# Changing a nanobody against a clostridial RNA-binding protein

Target, an RNA-binding protein from Clostridia, or possibly one domain of it: MLQRGAVIRSLAGRDKGRLLAVMRAEGRTVTVCDGSERPLNRPKSKNIRHVEPAGVSLPESELAVDRALKRALRRIDAELNGNT

Starting nanobody: QVQLVESGGGLVQAGGSLRLACIASGRTSSIKITAWFRQAPGKEREFVAAIRSSDGSTYYGESVKGRFTISRDNAKNTVYLQMNRLKPEDTAVYFCAALNLATDDPADSDYYGFWGQGTQVTVSS

Modelled complex:
């Protein structure tokens, strides 16, 4: 179940292939940010069918400001792509 | 994409043993760490044990060292927690969790992205 802090990969649209963090979940919709294209003050709503859990969650300290969120997602993306 | 299902919980007398299993399905090849956490009523979630997929390294919470053993079968789809010399204070809901990163602190539950529903363990005196 997706919850606040979960890292997802977008499966569709302009964000396809990019990692984002879930800010909140409401029914079949998640609200997501990445600290850059989807900053904390302009989150994006996505249907859960268009996201894929990345198998990582983030603590609140990494969700608090755009810079921290962006840095955390870039680190996670590098680690997921750099290991088999 | 990963589902975790725990089994093996139940009621056991103090001093007894239980073996929990965590069966993973879906995209399990991406899992780098599998862990057990537990939560008793009114308490925060506590780290119990973790095992790293790459080399089988194990990690244990202080309260369970020497009594609990985490292991993985050769198929890498099931992780076990052998719980020996159980005490009433081990009573809790036990959760299996999985993490797709190899570099995180395995005791920090905040980073785990996949969670099971939990299994109740009750240790009576």
């Amino acid at each position: 179940m997706l919850q606040r802090g979960a890292v997802i990969r977008s499966l569709a649209g302009r964000d396809k292939g990019r990692l984002l963090a879930v800010m909140r979940a409401e029914g079949r919709t998640v609200t997501v940010c990445d600290g850059s294209e989807r900053p904390l003050n302009r989150p994006k709503s996505k249907n859960i069918r268009h996201v894929e859990p990345a198998g990582v969650s983030l603590p609140e300290s990494e969700l608090a400001v755009d810079r921290a969120l962006k840095r955390a997602l870039r680190r996670i993306d590098a680690e997921l792509n750099g290991n088999t | 994409q990963v589902q975790l299902v725990e089994s093996g919980g139940g009621l056991v007398q103090a001093g007894g043993s239980l073996r929990l299993a965590c069966i993973a399905s879906g995209r399990t090849s991406s899992i780098k760490i599998t862990a057990w956490f537990r939560q008793a009523p009114g308490k925060e979630r506590e780290f119990v044990a973790a095992i790293r997929s790459s080399d089988g390294s194990t990690y244990y919470g202080e309260s369970v060292k020497g009594r609990f053993t985490i292991s993985r079968d050769n198929a890498k789809n099931t992780v076990y927690l052998q719980m020996n010399r159980l005490k009433p204070e081990d009573t809790a809901v036990y959760f299996c969790a999985a993490l797709n990163l190899a570099t995180d602190d395995p005791a920090d539950s905040d980073y785990y992205g996949f969670w099971g529903q939990g299994t109740q363990v009750t240790v009576s005196s």

The site centred on target residues Glu52 to Pro59, a stretch of strand and loop, with a helix bearing Glu79 and Leu80 alongside. The nanobody, numbered sequentially, met it mainly through its third binding loop, CDR3, which ran across the target's Gly55, Val56 and Ser57. Elsewhere, the binder's Gln1 rested on Pro53, while Arg27 and Lys32 of CDR1 reached Glu52 and Asn83, respectively.

All structures and outcomes here were computed, and none was measured. Each mutant was built from and compared with the template, the best design up to that point.

## N100E + L101F

Predicted affinity fell sharply with N100E + L101F, and the mutant had no reliable placement on the target. In CDR3, Asn100 had hydrogen-bonded to the backbone of the target's Ala54 and Gly55, while Leu101 lay against Val56, Glu79 and Leu80. Glutamate lacks asparagine's side-chain hydrogen-bond donor, and phenylalanine is bulkier than leucine, so either change could have spoiled the fit.

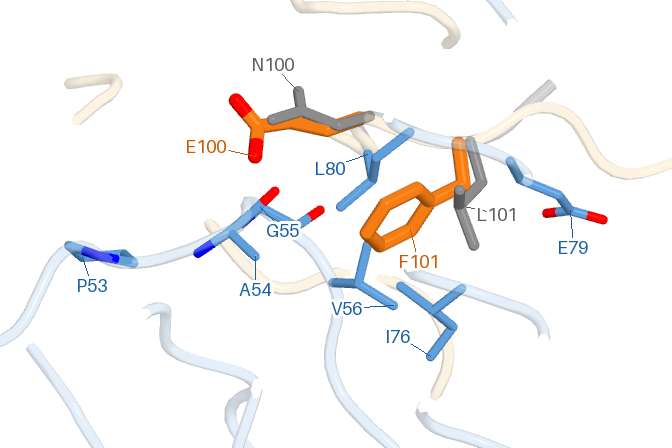
N100E + L101F laid onto the template's pose near Ala54, Gly55, Val56 and Leu80, with old side chains gray, new ones orange and target residues blue. Only one of the repeated predictions is pictured each time, with dashes for its possible hydrogen bonds; the text goes by what most predictions agree on, which may be fewer bonds.

## Y112V + F114Y

The Y112V + F114Y mutant ranked far lower, with its binding position unresolved. Further along CDR3, Tyr112 had only grazed the target's Ser57, whereas Phe114 had rested on Pro53 and Gly55. Removing one ring may have weakened the loop's support, and adding a hydroxyl to the other may have disturbed a nonpolar contact.

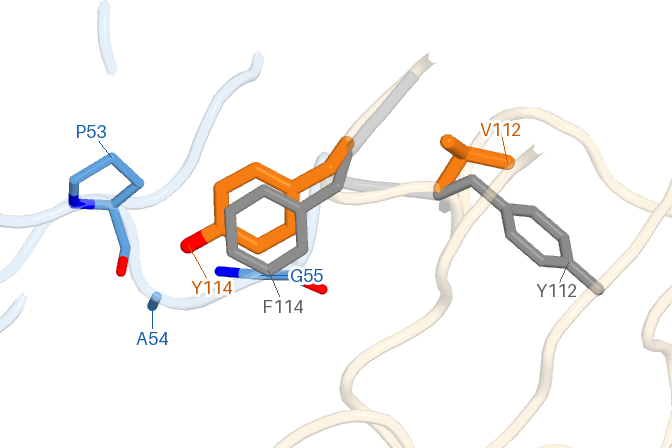
Y112V + F114Y laid onto the template's pose beside Pro53, Ala54 and Gly55.

## N100E + Y111R

N100E + Y111R was expected to hurt binding badly and gave no dependable pose. Besides altering Asn100 again, it replaced Tyr111, which had paired backbone to backbone with the target's Ser57 and covered Pro59. Arginine has the same backbone groups, but its flexible, charged side chain is probably a poorer partner for proline.

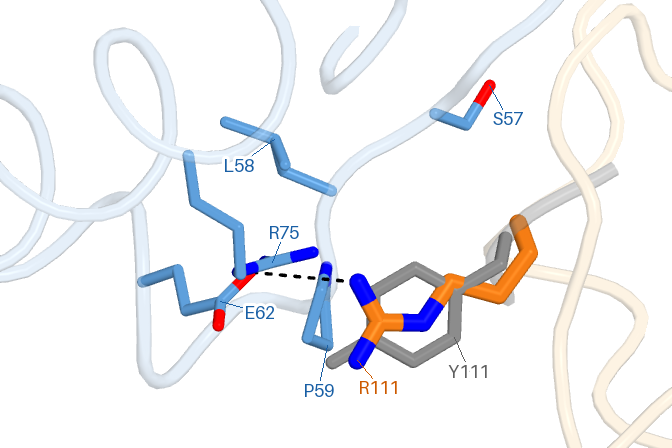
Y111R with the target's Ser57, Pro59, Glu62 and Arg75.

## A98V + G113D

With A98V + G113D, predicted affinity dropped steeply and the pose became uncertain. Both CDR3 residues had lightly touched the target's Gly55, and Gly113 had also brushed Val56 and Ser57. Aspartate may have brought a poorly accommodated charge close to that stretch, although valine's contribution could not be separated.

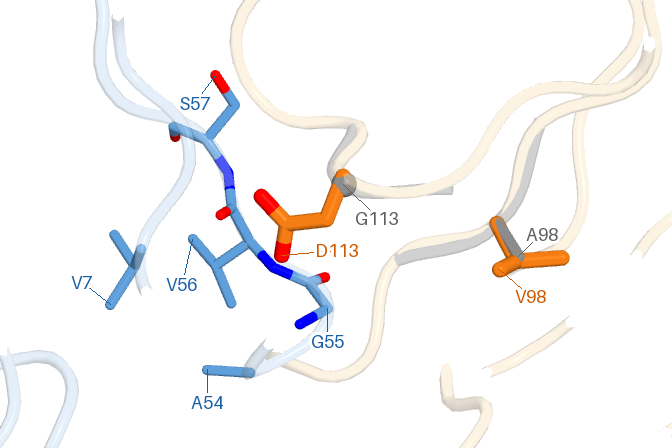
A98V + G113D laid onto the template's pose along Gly55, Val56 and Ser57.

## L101K + G113W

Combining L101K with G113W ranked the mutant much lower and left it without a convincing placement. Lysine might have reached the target's Glu79, but it put a charge where leucine had met nonpolar Val56 and Leu80. Tryptophan, meanwhile, put the largest side chain where there had been none.

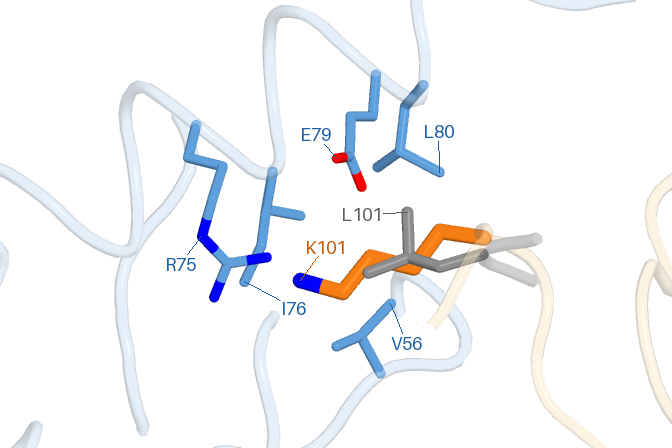
L101K laid onto the template's pose among Val56, Ile76, Glu79 and Leu80.

## A98T + Y112F

Predicted affinity rose greatly with A98T + Y112F, and this mutant became the template. Like their predecessors, Thr98 and Phe112 only skimmed the target's Gly55 and Ser57, respectively, so their own contacts did not explain the gain. Neighbouring Tyr111, however, now hydrogen-bonded to Glu62 in a target helix. One or both changes may have adjusted the shape of CDR3.

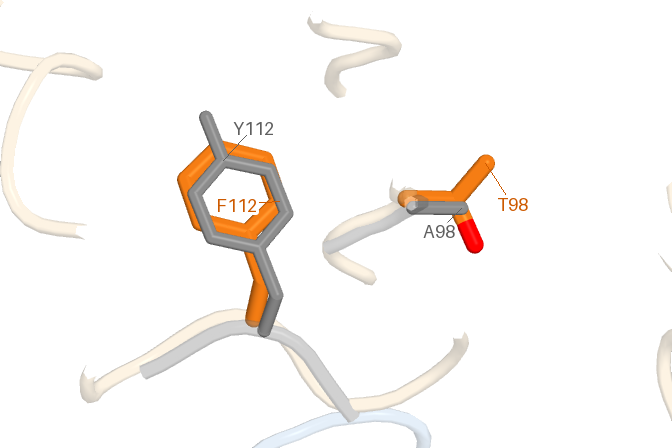
A98T + Y112F, with no target residue near enough to be drawn.

## Y111F + F112W

Y111F + F112W ranked far below the new template and could not be placed with confidence. Phenylalanine kept a ring at position 111 but lacked the hydroxyl for bonding to the target's Glu62. The larger tryptophan next door may also have distorted the loop.

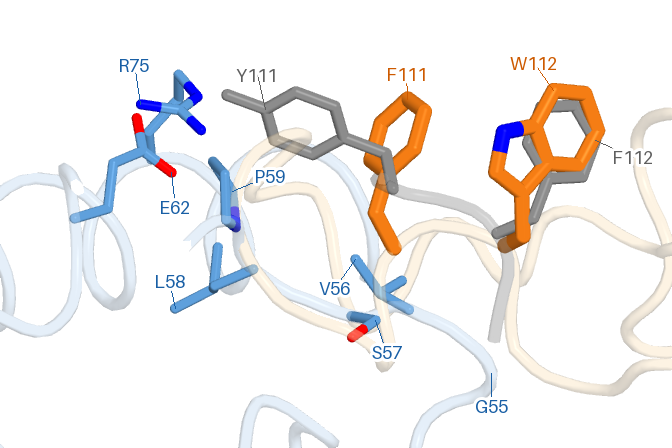
Y111F + F112W laid onto the template's pose near Ser57, Pro59 and Glu62.

## T98A + F114D

A large fall in predicted affinity followed T98A + F114D, with no trustworthy pose. The first change restored the original alanine beside the target's Gly55. The second exchanged the ring on Pro53 and Gly55 for a short, charged group, probably ill suited to a surface offering no countercharge.

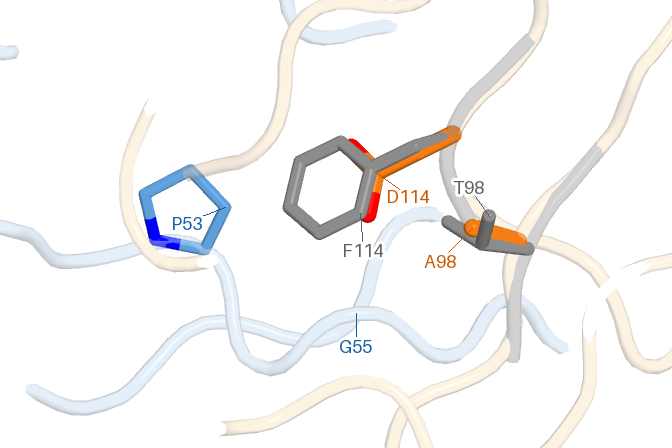
T98A + F114D laid onto the template's pose beside Pro53 and Gly55.

## R27D + L101D

The pair R27D + L101D was expected to hurt severely, and no clear binding arrangement emerged. Arg27 had formed a salt bridge with the target's Glu52, and Leu101 had touched Glu79. Each aspartate thus put negative charge where an acidic residue had been the partner, making repulsion plausible at both places.

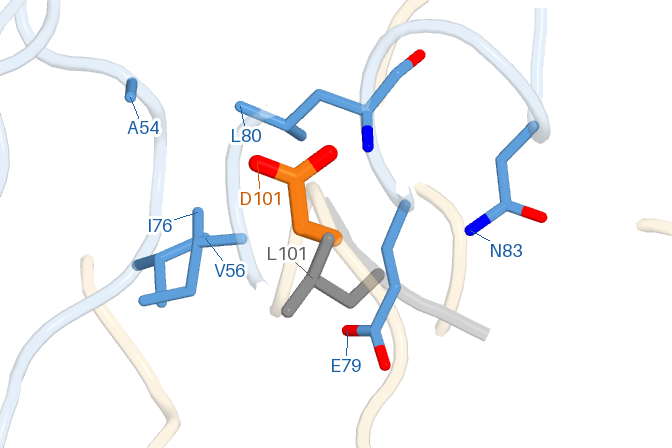
L101D laid onto the template's pose near Val56, Glu79 and Leu80.

## N100R + Y111R

The N100R + Y111R mutant ranked much lower. Arg100 kept the backbone bond to the target's Gly55 and reached Leu80, but lost the bond to Ala54. Arg111 retained the Ser57 and Pro59 contacts and formed a salt bridge with Glu62, yet also approached the positively charged Arg75. That repulsion may have offset the new ion pair.

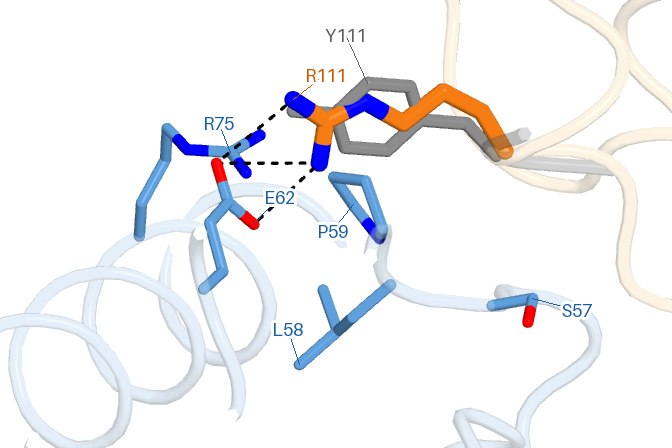
Y111R with the target's Ser57, Pro59, Glu62 and Arg75.

## L101N + G113I

Predicted affinity fell heavily for L101N + G113I, which had no well-defined pose. Asparagine approaches leucine in size but is polar, and probably matched the target's Val56 and Leu80 poorly. Branched isoleucine may have crowded the Gly55 to Ser57 stretch or restricted a loop shape that glycine allowed.

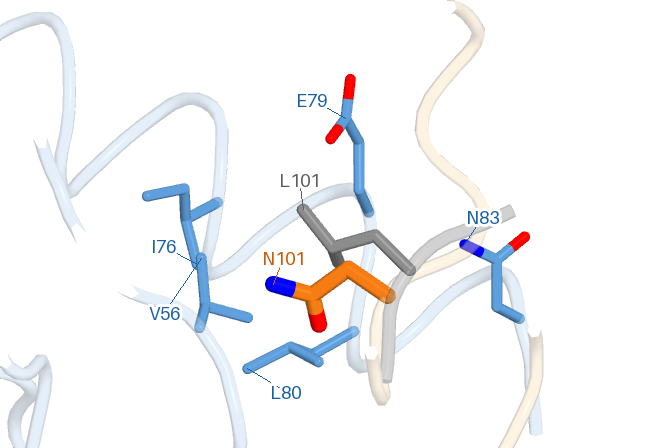
L101N laid onto the template's pose near Val56, Ile76 and Leu80.

## R27P + F114W

R27P + F114W ranked lower. Pro27 made no lasting contact with the target, so the Glu52 salt bridge was gone, while Trp114 still lay on Pro53 and Gly55. The missing salt bridge was the most visible cost, though a penalty from the larger ring could not be excluded.

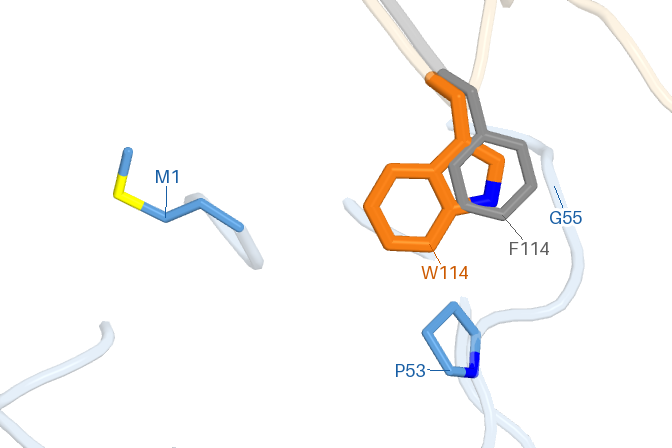
F114W beside the target's Met1, Pro53 and Gly55.

## N100V + F112Y

Together, N100V and F112Y were expected to hurt considerably. Val100 still touched the target's Gly55 and gained a hydrogen bond to Asn83 involving backbone atoms, but the bonds to Ala54 and Gly55 disappeared. The binder's Leu99 also lost its contact with Val56, suggesting that the loop had shifted. Tyr112 merely brushed Ser57, as phenylalanine had, though this reversal may have undone part of the earlier gain.

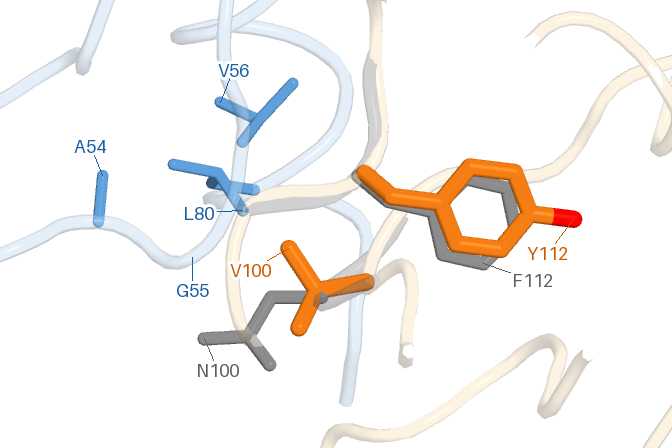
N100V + F112Y near the target's Ala54, Gly55, Val56 and Leu80.

## T103H + D104S

With T103H + D104S, predicted affinity rose, and the mutant became the template, carrying Thr98 and Phe112 forward. Neither CDR3 position held a steady contact with the target before or after, so direct contacts offered no explanation. Removing a negative charge or altering the loop's preferred shape might have contributed.

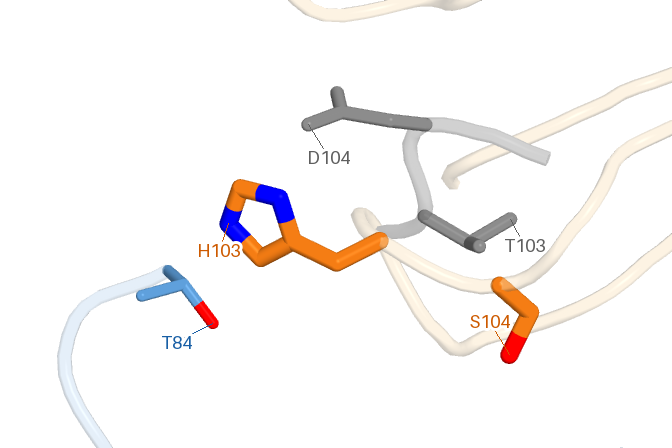
T103H + D104S with the target's Thr84.

## Y111R + G113N

The Y111R + G113N mutant ranked lower. Asn113 settled against the target's Gly55 and Val56 and hydrogen-bonded to Ser57, showing that a side chain could fit there in the model. Arg111 kept the Ser57 backbone bond and again paired with Glu62 close to Arg75, but lost the contacts that tyrosine made with Leu58 and Pro59 in this template. The new polar bonds apparently did not make up for the costs.

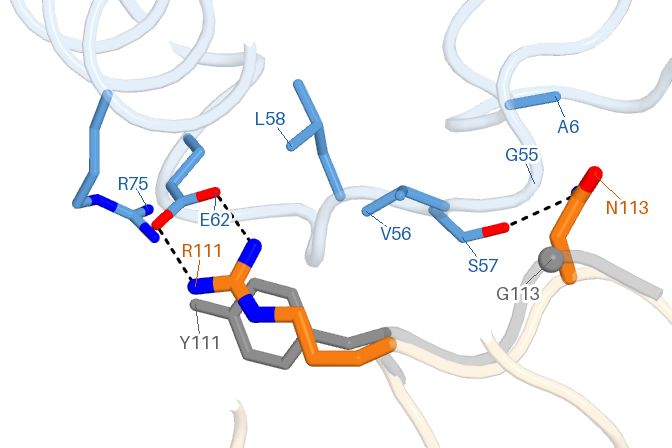
Y111R + G113N near the target's Val56, Ser57, Leu58, Glu62 and Arg75.

## T98H + F114Y

Predicted affinity declined sharply with T98H + F114Y. Tyr114 preserved the packing on the target's Pro53 and Gly55 and added a hydrogen bond to the Pro53 backbone, while His98 barely reached Gly55, like threonine before it. These contacts did not account for the loss. Histidine may have been too bulky for the base of CDR3, but both mutants containing F114Y fared poorly, so tyrosine also remained suspect.

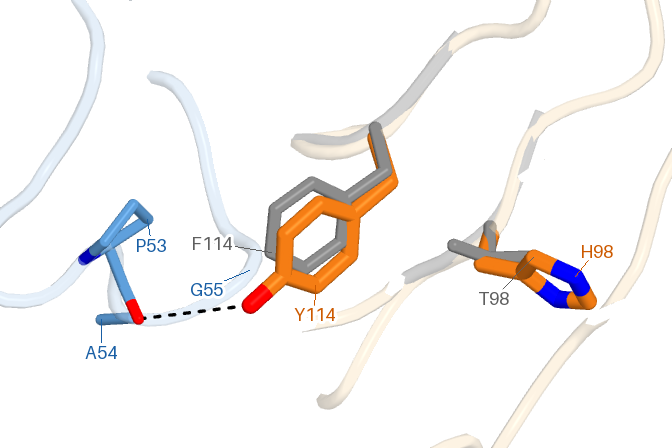
T98H + F114Y beside the target's Pro53, Ala54 and Gly55.

## T98E + Y111F

T98E + Y111F ranked far lower, and its placement was unreliable. Phenylalanine again removed the hydroxyl available to the target's Glu62, while glutamate introduced length and charge near Gly55. The result was consistent with a useful role for the tyrosine hydroxyl, without isolating it.

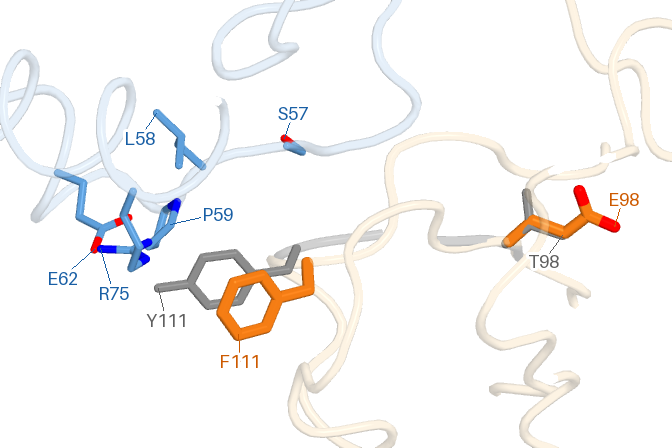
T98E + Y111F laid onto the template's pose near Leu58, Pro59 and Glu62.

## A102K + F114K

The changes A102K + F114K were expected to hurt greatly and yielded no credible pose. Ala102 had made no persistent target contact, whereas Phe114 had covered the target's Pro53 and Gly55. Replacing that ring with a charged chain was the likelier cause, as aspartate there had accompanied a similar result.

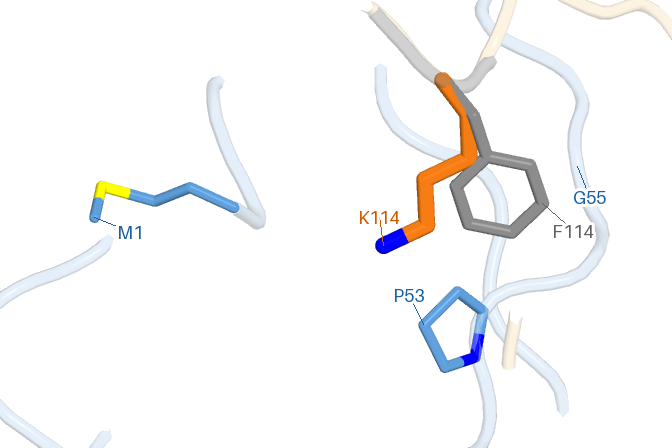
F114K laid onto the template's pose beside Pro53 and Gly55.

## The design with A98T + T103H + D104S + Y112F

The best design overall carried these four CDR3 changes and ranked far higher than the starting nanobody, with moderate confidence in its predicted interface.

Its sequence: QVQLVESGGGLVQAGGSLRLACIASGRTSSIKITAWFRQAPGKEREFVAAIRSSDGSTYYGESVKGRFTISRDNAKNTVYLQMNRLKPEDTAVYFCATLNLAHSDPADSDYFGFWGQGTQVTVSS

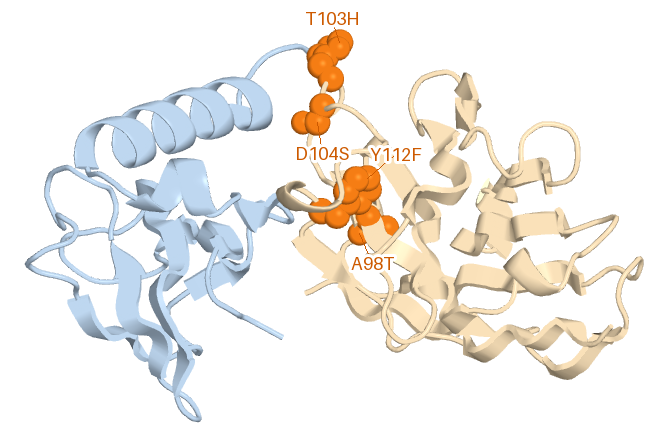
The whole final complex, with the target pale blue, the binder pale orange and the changed side chains as orange spheres.

## What the target wants from a binder

The predictions favored a CDR3 that bonded to the target's backbone at Ala54, Gly55 and Ser57 and covered the nonpolar surfaces nearby. Asn100 supplied a compact polar group by Ala54. Leu99 and Leu101 supplied aliphatic contact with Val56, with Leu101 extending to Ile76, Glu79 and Leu80. Tyr111 offered a ring for Leu58 and Pro59 and an uncharged hydrogen-bond donor for Glu62, while Phe114 provided a nonpolar ring for Pro53 and Gly55. At the margins, positive Arg27 complemented Glu52, Gln1 touched Pro53 and Asp110 touched Pro59.

Because changes always came in pairs, these preferences remain inferences. The predictions argued against charged or polar replacements for Leu101 and Phe114, arginine at position 111 near the target's Arg75, and giving up Asn100 or the Arg27 salt bridge. They also favored keeping Gly113, even over a residue that made more contacts. Both gains came from positions with little or no direct contact, so the favored approach was to preserve the interface residues and vary the loop around them.